# Tuning an antibody against a Chloroflexota glyoxalase

A glutamate sits beside a leucine on a helix of our target, a glyoxalase from Chloroflexota, placing a negative charge next to a greasy surface. The binder is an antibody Fv, made of heavy-chain and light-chain variable domains.

The target, possibly one domain of the protein: MTSTIKYITFDCHNPLLLAEFWSAVLEYETENWPVIDGATSKPRDGGVPHIAFIKVPEAKTAKNRLHLDIQPVDGAMESEVERLVELGATRIDVFNEPSETWTVMNDPEGNEFCVLKPRFAES

The starting antibody: VH: QVQLQESGPGLVKPSQTLSLTCSFSGFSLSSKESGVGWIRQPSGKGLEWLAHIYYDDEKNYNPSLKSRLTISKDTSKNQVSLKITSVTAADTAVYFCAHQNKAIKPFRMWGQGTLVTVSS VL: DIQMTQSTSSLSASVGDRVTITCRASQSIGVGLNWYQQKPGKAVKLLIYWTDNLQSGVPSRFSGSGSGTDYTLTISSLQQEDFATYFCQQHYSNALTFGQGTKLEIK

Backbone model:
């Protein structure tokens, strides 16, 4: 037997806030885990991985070495970026390479992530 | 740029219905989680939340005023309306509309407000 | 309804002062507490959401703290533009309520 990824876990300051943010981004469900000072954002269909958030005393001091890349399901990258800003994300930078464009953003606690261009149907 | 602007009658007589309109740009109530709320402030006093409406037509009202309040939206016109029935002098206030997100909840962007005076 | 009480209605301070504004809830509201700034002739501005999260574009001299029923807004070094009225607001319940406000005045 082998393993699957069950959780992608972020250490954070406010687990419930991040879980609500990422649930709104991904159309996931939020579950509060008050006993361990945590929360999750999980797919509505019961799939994996879930995204977990655990309160820790340490502040973020450097750029994360792992970040999520998200792809808009049914809209333009620019429209998704605007929606995410309304949810509490911050626009950091836009990369316009000849064959690729993506936007770097921070979530409400400064975790870096990227918004990609949407996957279009091939003709 | 999110912008909201309130419009209303300025002056309303007691016992009449007060109608307010919030016109906004820079967001849409067809967008998931998007919402608009109404808050008022009598002269020299604090803020009082009245109602809000979200993209999915979920509505919540201030319980002390619920019987007199009706909120509605027109998504295609980027407008939200509030009606207050049977007004009295106590309804004299500046009325604000504000952009709210259902998931995160704070009133992130506010209009400048419109004064409504209830006087005979 | 959850009552929000700001016990100090007016507070005088000088530029450069550290200022603390308090807010008390009539029951536990967890992290569901926001802070707003109001100046005459200006739109109301969100400062802090969910107890201690700084809204984008708000200066880092503003901070929030608290839990349960007792919450504070702190301005670490008061600037001329910070003289305003400050409101707390809870969103723990669907019946949203504000504190009555604390006016911060120049000394």
């Amino acid at each position: 037997m082998t393993s699957t990824i069950k959780y992608i876990t972020f250490d954070c300051h406010n687990p419930l806030l991040l879980a609500e943010f990422w649930s709104a981004v991904l159309e996931y469900e939020t579950e509060n885990w008050p006993v361990i000072d945590g929360a999750t954002s999980k797919p509505r269909d019961g799939g994996v991985p879930h995204i977990a958030f655990i309160k820790v005393p340490e502040a973020k001091t450097a750029k994360n070495r792992l970040h999520l890349d998200i792809q808009p399901v049914d809209g333009a990258m620019e429209s998704e970026v605007e929606r995410l800003v309304e949810l509490g994300a911050t626009r950091i930078d836009v990369f316009n390479e000849p064959s690729e464009t993506w936007t770097v953003m921070n979530d409400p606690e400064g975790n870096e992530f990227c918004v990609l261009k949407p996957r279009f149907a091939e003709s | 740029q999110v912008q909201l602007q309130e419009s209303g009658p300025g002056l309303v007589k007691p016992s009449q219905t007060l109608s307010l309109t919030c016109s906004f740009s820079g967001f849409s109530l067809s967008s998931k989680e998007s919402g608009v709320g109404w808050i008022r402030q009598p002269s020299g006093k604090g803020l009082e939340w009245l109602a809000h409406i979200y993209y999915d037509d979920e509505k919540n009202y201030n319980p002390s005023l619920k019987s007199r309040l009706t909120i509605s939206k027109d998504t295609s016109k980027n407008q939200v309306s509030l009606k207050i029935t049977s007004v009295t002098a106590a309804d004299t206030a500046v009325y604000f509309c504000a952009h709210q997100n259902k998931a995160i909840k704070p009133f992130r962007m506010w209009g400048q407000g419109t004064l409504v005076t209830v006087s005979s | 309804d959850i009552q929000m009480t700001q016990s100090t209605s007016s507070l005088s301070a000088s530029v450069g002062d550290r200022v603390t504004i308090t807010c008390r809830a009539s029951q536990s509201i967890g992290v569901g507490l926001n802070w707003y700034q109001q100046k005459p002739g200006k739109a109301v501005k969100l400062l802090i959401y969910w107890t201690d999260n700084l809204q984008s574009g708000v200066p880092s001299r503003f901070s929030g703290s608290g839990s349960g029923t007792d919450y504070t807004l702190t301005i670490s070094s008061l600037q001329q533009e910070d003289f305003a009225t400050y409101f707390c607001q809870q969103h723990y319940s669907n019946a949203l309520t504000f504190g009555q406000g604390t006016k911060l005045e120049i000394k």

Every structure and binding effect here comes from computation, not measurement. Numbering runs sequentially along each chain, without an antibody scheme. Each variant is built on and compared with the parent, the best design so far.

1. Heavy-chain I104A trims an isoleucine in CDR-H3 to alanine. Its contacts are unknown, since the starting antibody cannot be placed reliably on the target. Would this variant bind any differently from the parent? Yes, more weakly, by prediction. Its placement is also uncertain, so contacts cannot explain the drop, though lost hydrophobic surface is a plausible cause. The isoleucine stays.

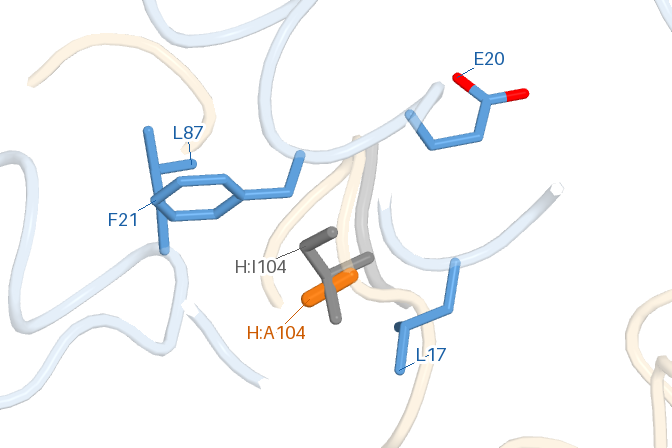
Heavy-chain I104A, with the old side chain gray, the new one orange, and target L17, E20, F21 and L87 blue. Throughout, dashed lines are the polar contacts of just the one model drawn; the text goes by what most predictions agree on, which may be fewer bonds.

2. Heavy-chain S34M replaces a small CDR-H1 serine, whose contacts are likewise unknown. Would it hurt how the antibody sticks? No, it is predicted to help. The complex now has a credible arrangement, with the methionine against target E86 and L87. Its long, nonpolar side chain probably reaches surface that serine cannot. This variant becomes the parent.

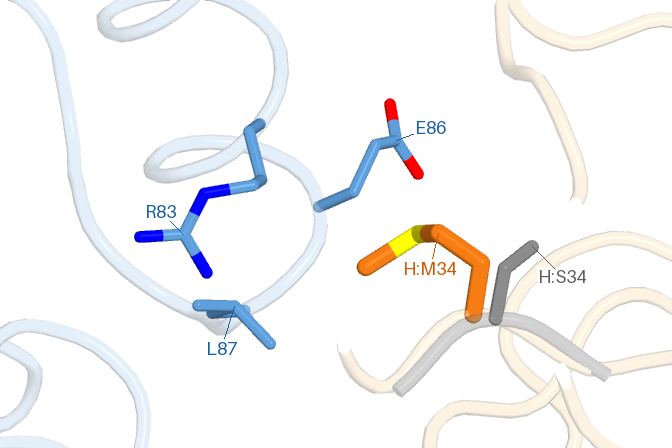
Heavy-chain S34M beside target R83, E86 and L87.

3. Heavy-chain N101T in CDR-H3 comes with light-chain V31T in CDR-L1. The asparagine hydrogen-bonds to the backbone of target E86 and rests on L87, while the valine grazes target N14. Does the pair leave binding intact? Yes, and predicted binding improves greatly. Heavy-chain T101 fits against target E86 and L87, and light-chain T31 sits more firmly on target N14. Heavy-chain M34 moves from target L87 to R83, and heavy-chain A103 and I104 gain target E20 and L87, respectively. Closer packing may outweigh the losses, which include heavy-chain R108's salt bridge to target E86 and light-chain D52's contact with target H13. Neither swap can be credited alone, and both carry forward.

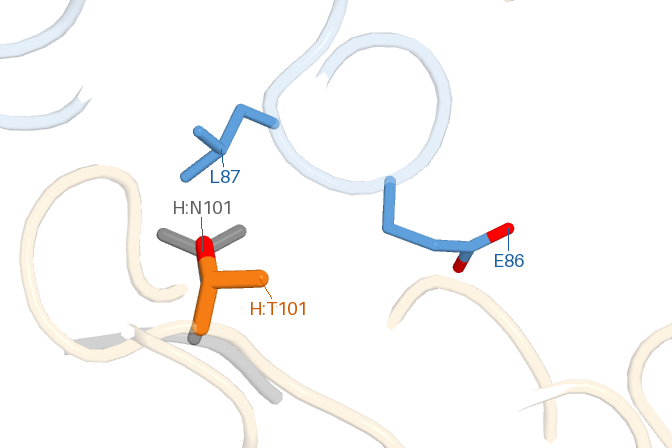
Heavy-chain N101T with target E86 and L87.

4. Light-chain Y49L changes a framework tyrosine lying against target L17. Should you expect binding to hold or change? Expect a large change for the worse. Leucine finds no stable contact, and heavy-chain packing on target R83, E86 and L87 thins, although light-chain D52 regains target H13. Hydrophobicity apparently cannot replace the ring's reach and shape, so tyrosine remains.

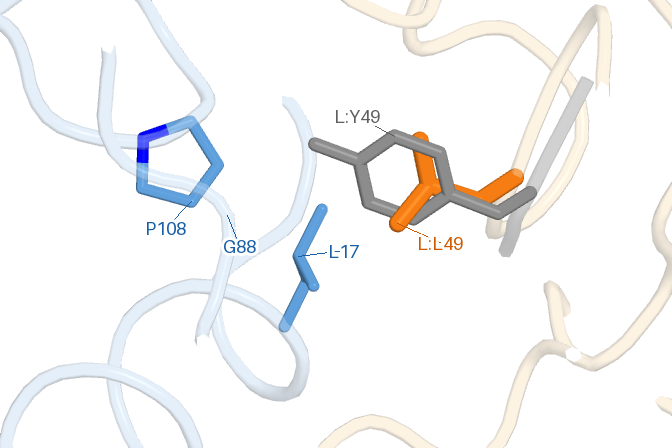
Light-chain Y49L near target L17, G88 and P108.

5. Heavy-chain K32L replaces a CDR-H1 lysine that lies along target E27 and forms a salt bridge with it. What happens to affinity? Predicted affinity falls. Leucine still touches target E27 but cannot pair with its charge, which likely explains the loss. Elsewhere, heavy-chain R108 trades its hydrogen bond to the backbone of target E86 for a salt bridge. The lysine is kept.

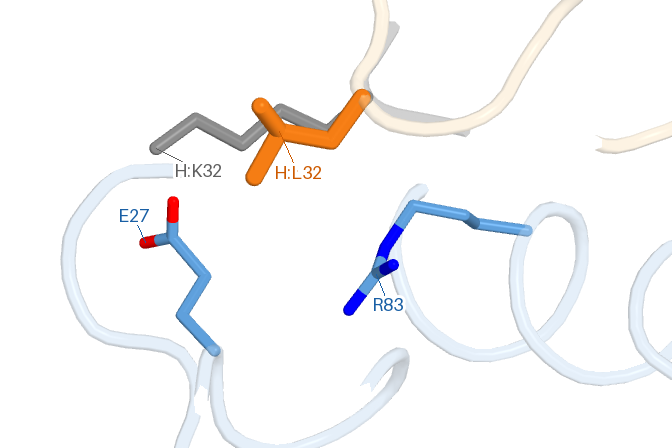
Heavy-chain K32L with target E27 and R83.

6. Light-chain W50N and N53Q alter CDR-L2 together. The tryptophan covers target L16 and L17, and the asparagine brushes target N14, L17 and P108. Good idea or bad idea for binding? Bad, as modelled: binding drops sharply, and the antibody has no dependable placement. Removing a broad ring from the leucines could be responsible, but this variant cannot separate the swaps. Neither is kept.

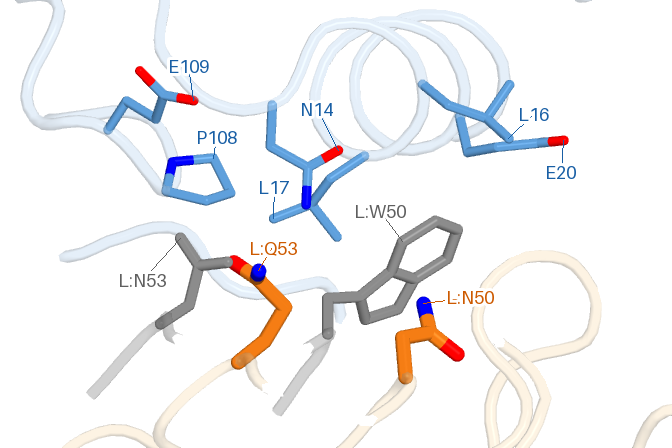
Light-chain W50N and N53Q amid target N14, L16, L17, E20, P108 and E109.

7. Light-chain W50F, alone, puts a smaller aromatic ring in place of the tryptophan on target L16 and L17. Would it bind differently from the parent? Yes, the prediction is far weaker binding. No trustworthy structure shows the new contacts, but being aromatic seems insufficient. Tryptophan's breadth or its polar ring NH may matter, and the parent stands.

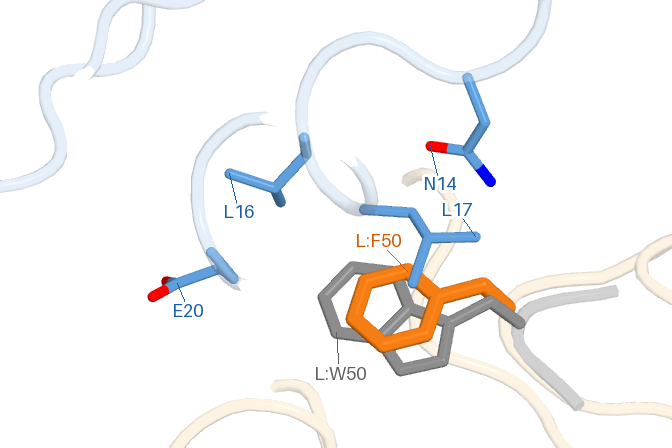
Light-chain W50F beside target N14, L16, L17 and E20.

8. Heavy-chain R108V replaces a CDR-H3 arginine that leans on target E86 and hydrogen-bonds to its backbone. Would this hurt the antibody's grip? Yes, it is predicted to hurt badly. The binding geometry becomes uncertain. Short, uncharged valine presumably supplies neither the reach nor the hydrogen-bond donors that suit this glutamate. Arginine stays.

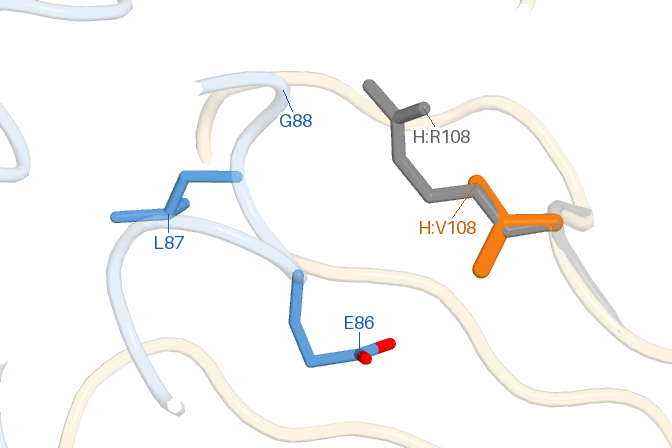
Heavy-chain R108V, laid onto the parent's pose, with target E86, L87 and G88.

9. Heavy-chain R108I and light-chain W50V put branched hydrophobic residues where arginine meets target E86 and tryptophan meets target L16 and L17. Does binding survive intact? No, computed binding is severely impaired, and no convincing complex emerges. Both regions may lose their fit, though each swap's share is unknown. Both are dropped.

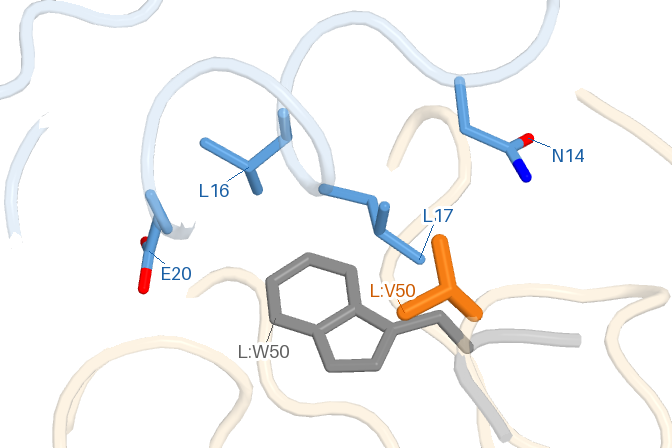
Light-chain W50V near target N14, L16, L17 and E20.

10. Light-chain W50T exchanges the tryptophan over target L16 and L17 for a small residue bearing a hydroxyl. Should you expect binding to stay the same or shift? Expect it to become much worse. The new contacts cannot be read reliably, but threonine is probably too small to cover the leucines. The parent is unchanged.

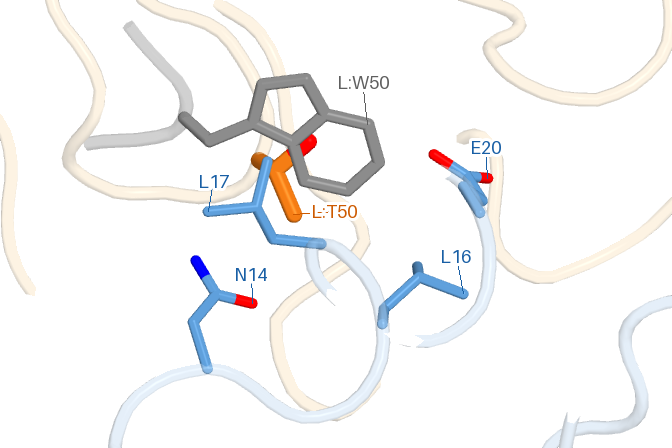
Light-chain W50T with target N14, L16, L17 and E20.

11. Heavy-chain E33M accompanies light-chain W50Y. The CDR-H1 glutamate rests against target A24 and L87, and the tryptophan against target L16 and L17. What happens to affinity? It is predicted to fall. The methionine keeps the glutamate's partners and adds target E27. The tyrosine retains target L17 and makes a backbone hydrogen bond to N14, but loses L16. Among other shifts, heavy-chain T101 and A103 let go of target E86 and E20, respectively. Uncovering target L16 may contribute to the loss. The setback is milder than with the other tryptophan replacements, but either swap could account for that. Neither carries forward.

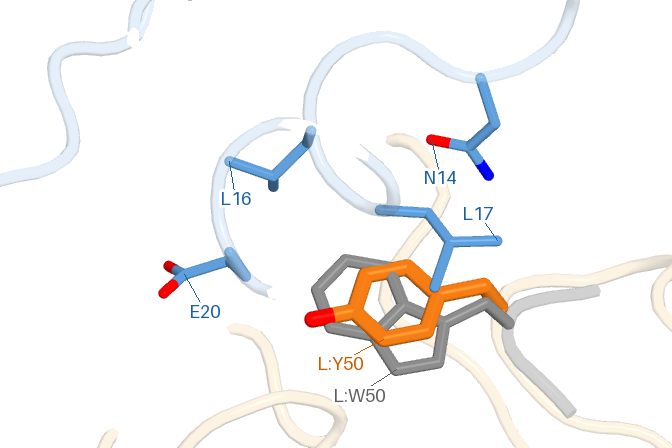
Light-chain W50Y alongside target N14, L16, L17 and E20.

12. Light-chain N53K puts a long, positive lysine where asparagine only skims target N14, L17 and P108. Good idea or bad idea? Bad, with a steep drop in predicted binding and no reliable placement. The parent's faint contacts do not explain so large an effect, though lysine's length or charge may be hard to accommodate. Asparagine remains.

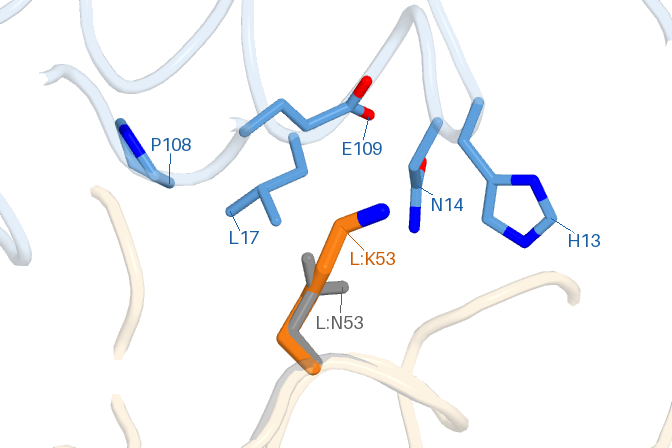
Light-chain N53K, laid onto the parent's pose, with target H13, N14, L17, P108 and E109.

13. Heavy-chain S31T adds a methyl group to a CDR-H1 serine that just reaches target R83. Would this variant bind differently from the parent? Yes, it is predicted to bind more strongly. Threonine settles against target R83, plausibly because the methyl fills a small gap. Heavy-chain R108 also switches from the backbone of target E86 to a salt bridge with it, but that happens with heavy-chain K32L too, so the switch alone guarantees no gain. This variant becomes the parent.

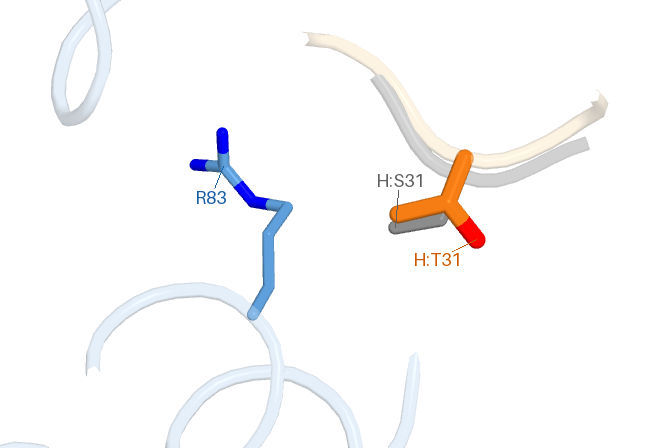
Heavy-chain S31T next to target R83.

14. Light-chain Y49Q puts a flexible, polar glutamine in place of the framework tyrosine on target L17. Would it hurt how the antibody sticks? Yes, modelled binding weakens. Glutamine scarcely reaches the leucine. Heavy-chain V2 and H99 gain packing on target E86, and heavy-chain R108 hydrogen-bonds to the backbone of target V85, but these apparently do not make up for the ring. Tyrosine is retained.

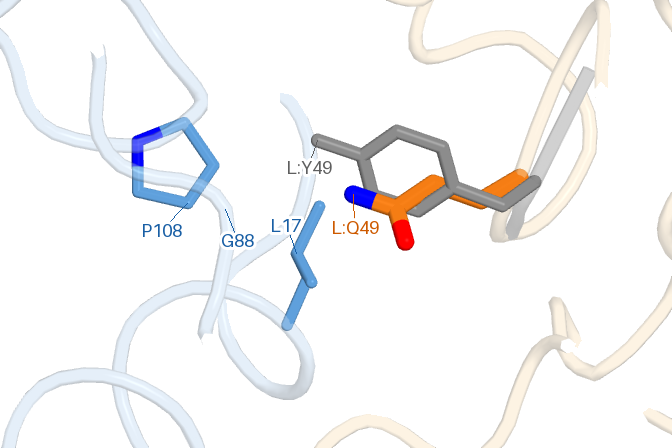
Light-chain Y49Q with target L17, G88 and P108.

The best design overall is variant 13, which carries heavy-chain S31T, S34M and N101T with light-chain V31T. It is predicted to bind far better than the start, through a confidently modelled interface.

Its sequence: VH: QVQLQESGPGLVKPSQTLSLTCSFSGFSLSTKEMGVGWIRQPSGKGLEWLAHIYYDDEKNYNPSLKSRLTISKDTSKNQVSLKITSVTAADTAVYFCAHQTKAIKPFRMWGQGTLVTVSS VL: DIQMTQSTSSLSASVGDRVTITCRASQSIGTGLNWYQQKPGKAVKLLIYWTDNLQSGVPSRFSGSGSGTDYTLTISSLQQEDFATYFCQQHYSNALTFGQGTKLEIK

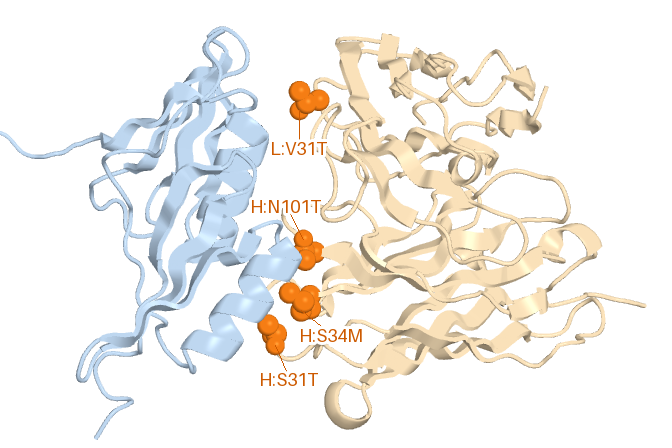
The final complex, with the target pale blue, the antibody pale orange, and side chains that differ from the start as orange spheres.

What does this target want from a binder? Around target L16 and L17, the predictions favor broad aromatic side chains: tryptophan at light-chain 50 and tyrosine at light-chain 49, with a compact, neutral asparagine at light-chain 53. Heavy-chain I104 supplies hydrophobic bulk across target L17, E20, F21 and L87. On the neighboring loop, target H13 and N14 make hydrogen bonds with light-chain D52 and T31, respectively.

Around target R83, E86 and L87, the predictions favor close packing from threonine at heavy-chain 31 and methionine at heavy-chain 34. Threonine also fits at heavy-chain 101, though its benefit is seen only together with light-chain T31. The target's E27 and E86 suit positive partners, heavy-chain K32 and R108, with heavy-chain H99 adding a hydrogen bond to the latter glutamate.

The changes to avoid, by these predictions, are shrinking the aromatic residues or heavy-chain I104, replacing the positive partners with hydrophobic ones, and placing lysine at light-chain 53.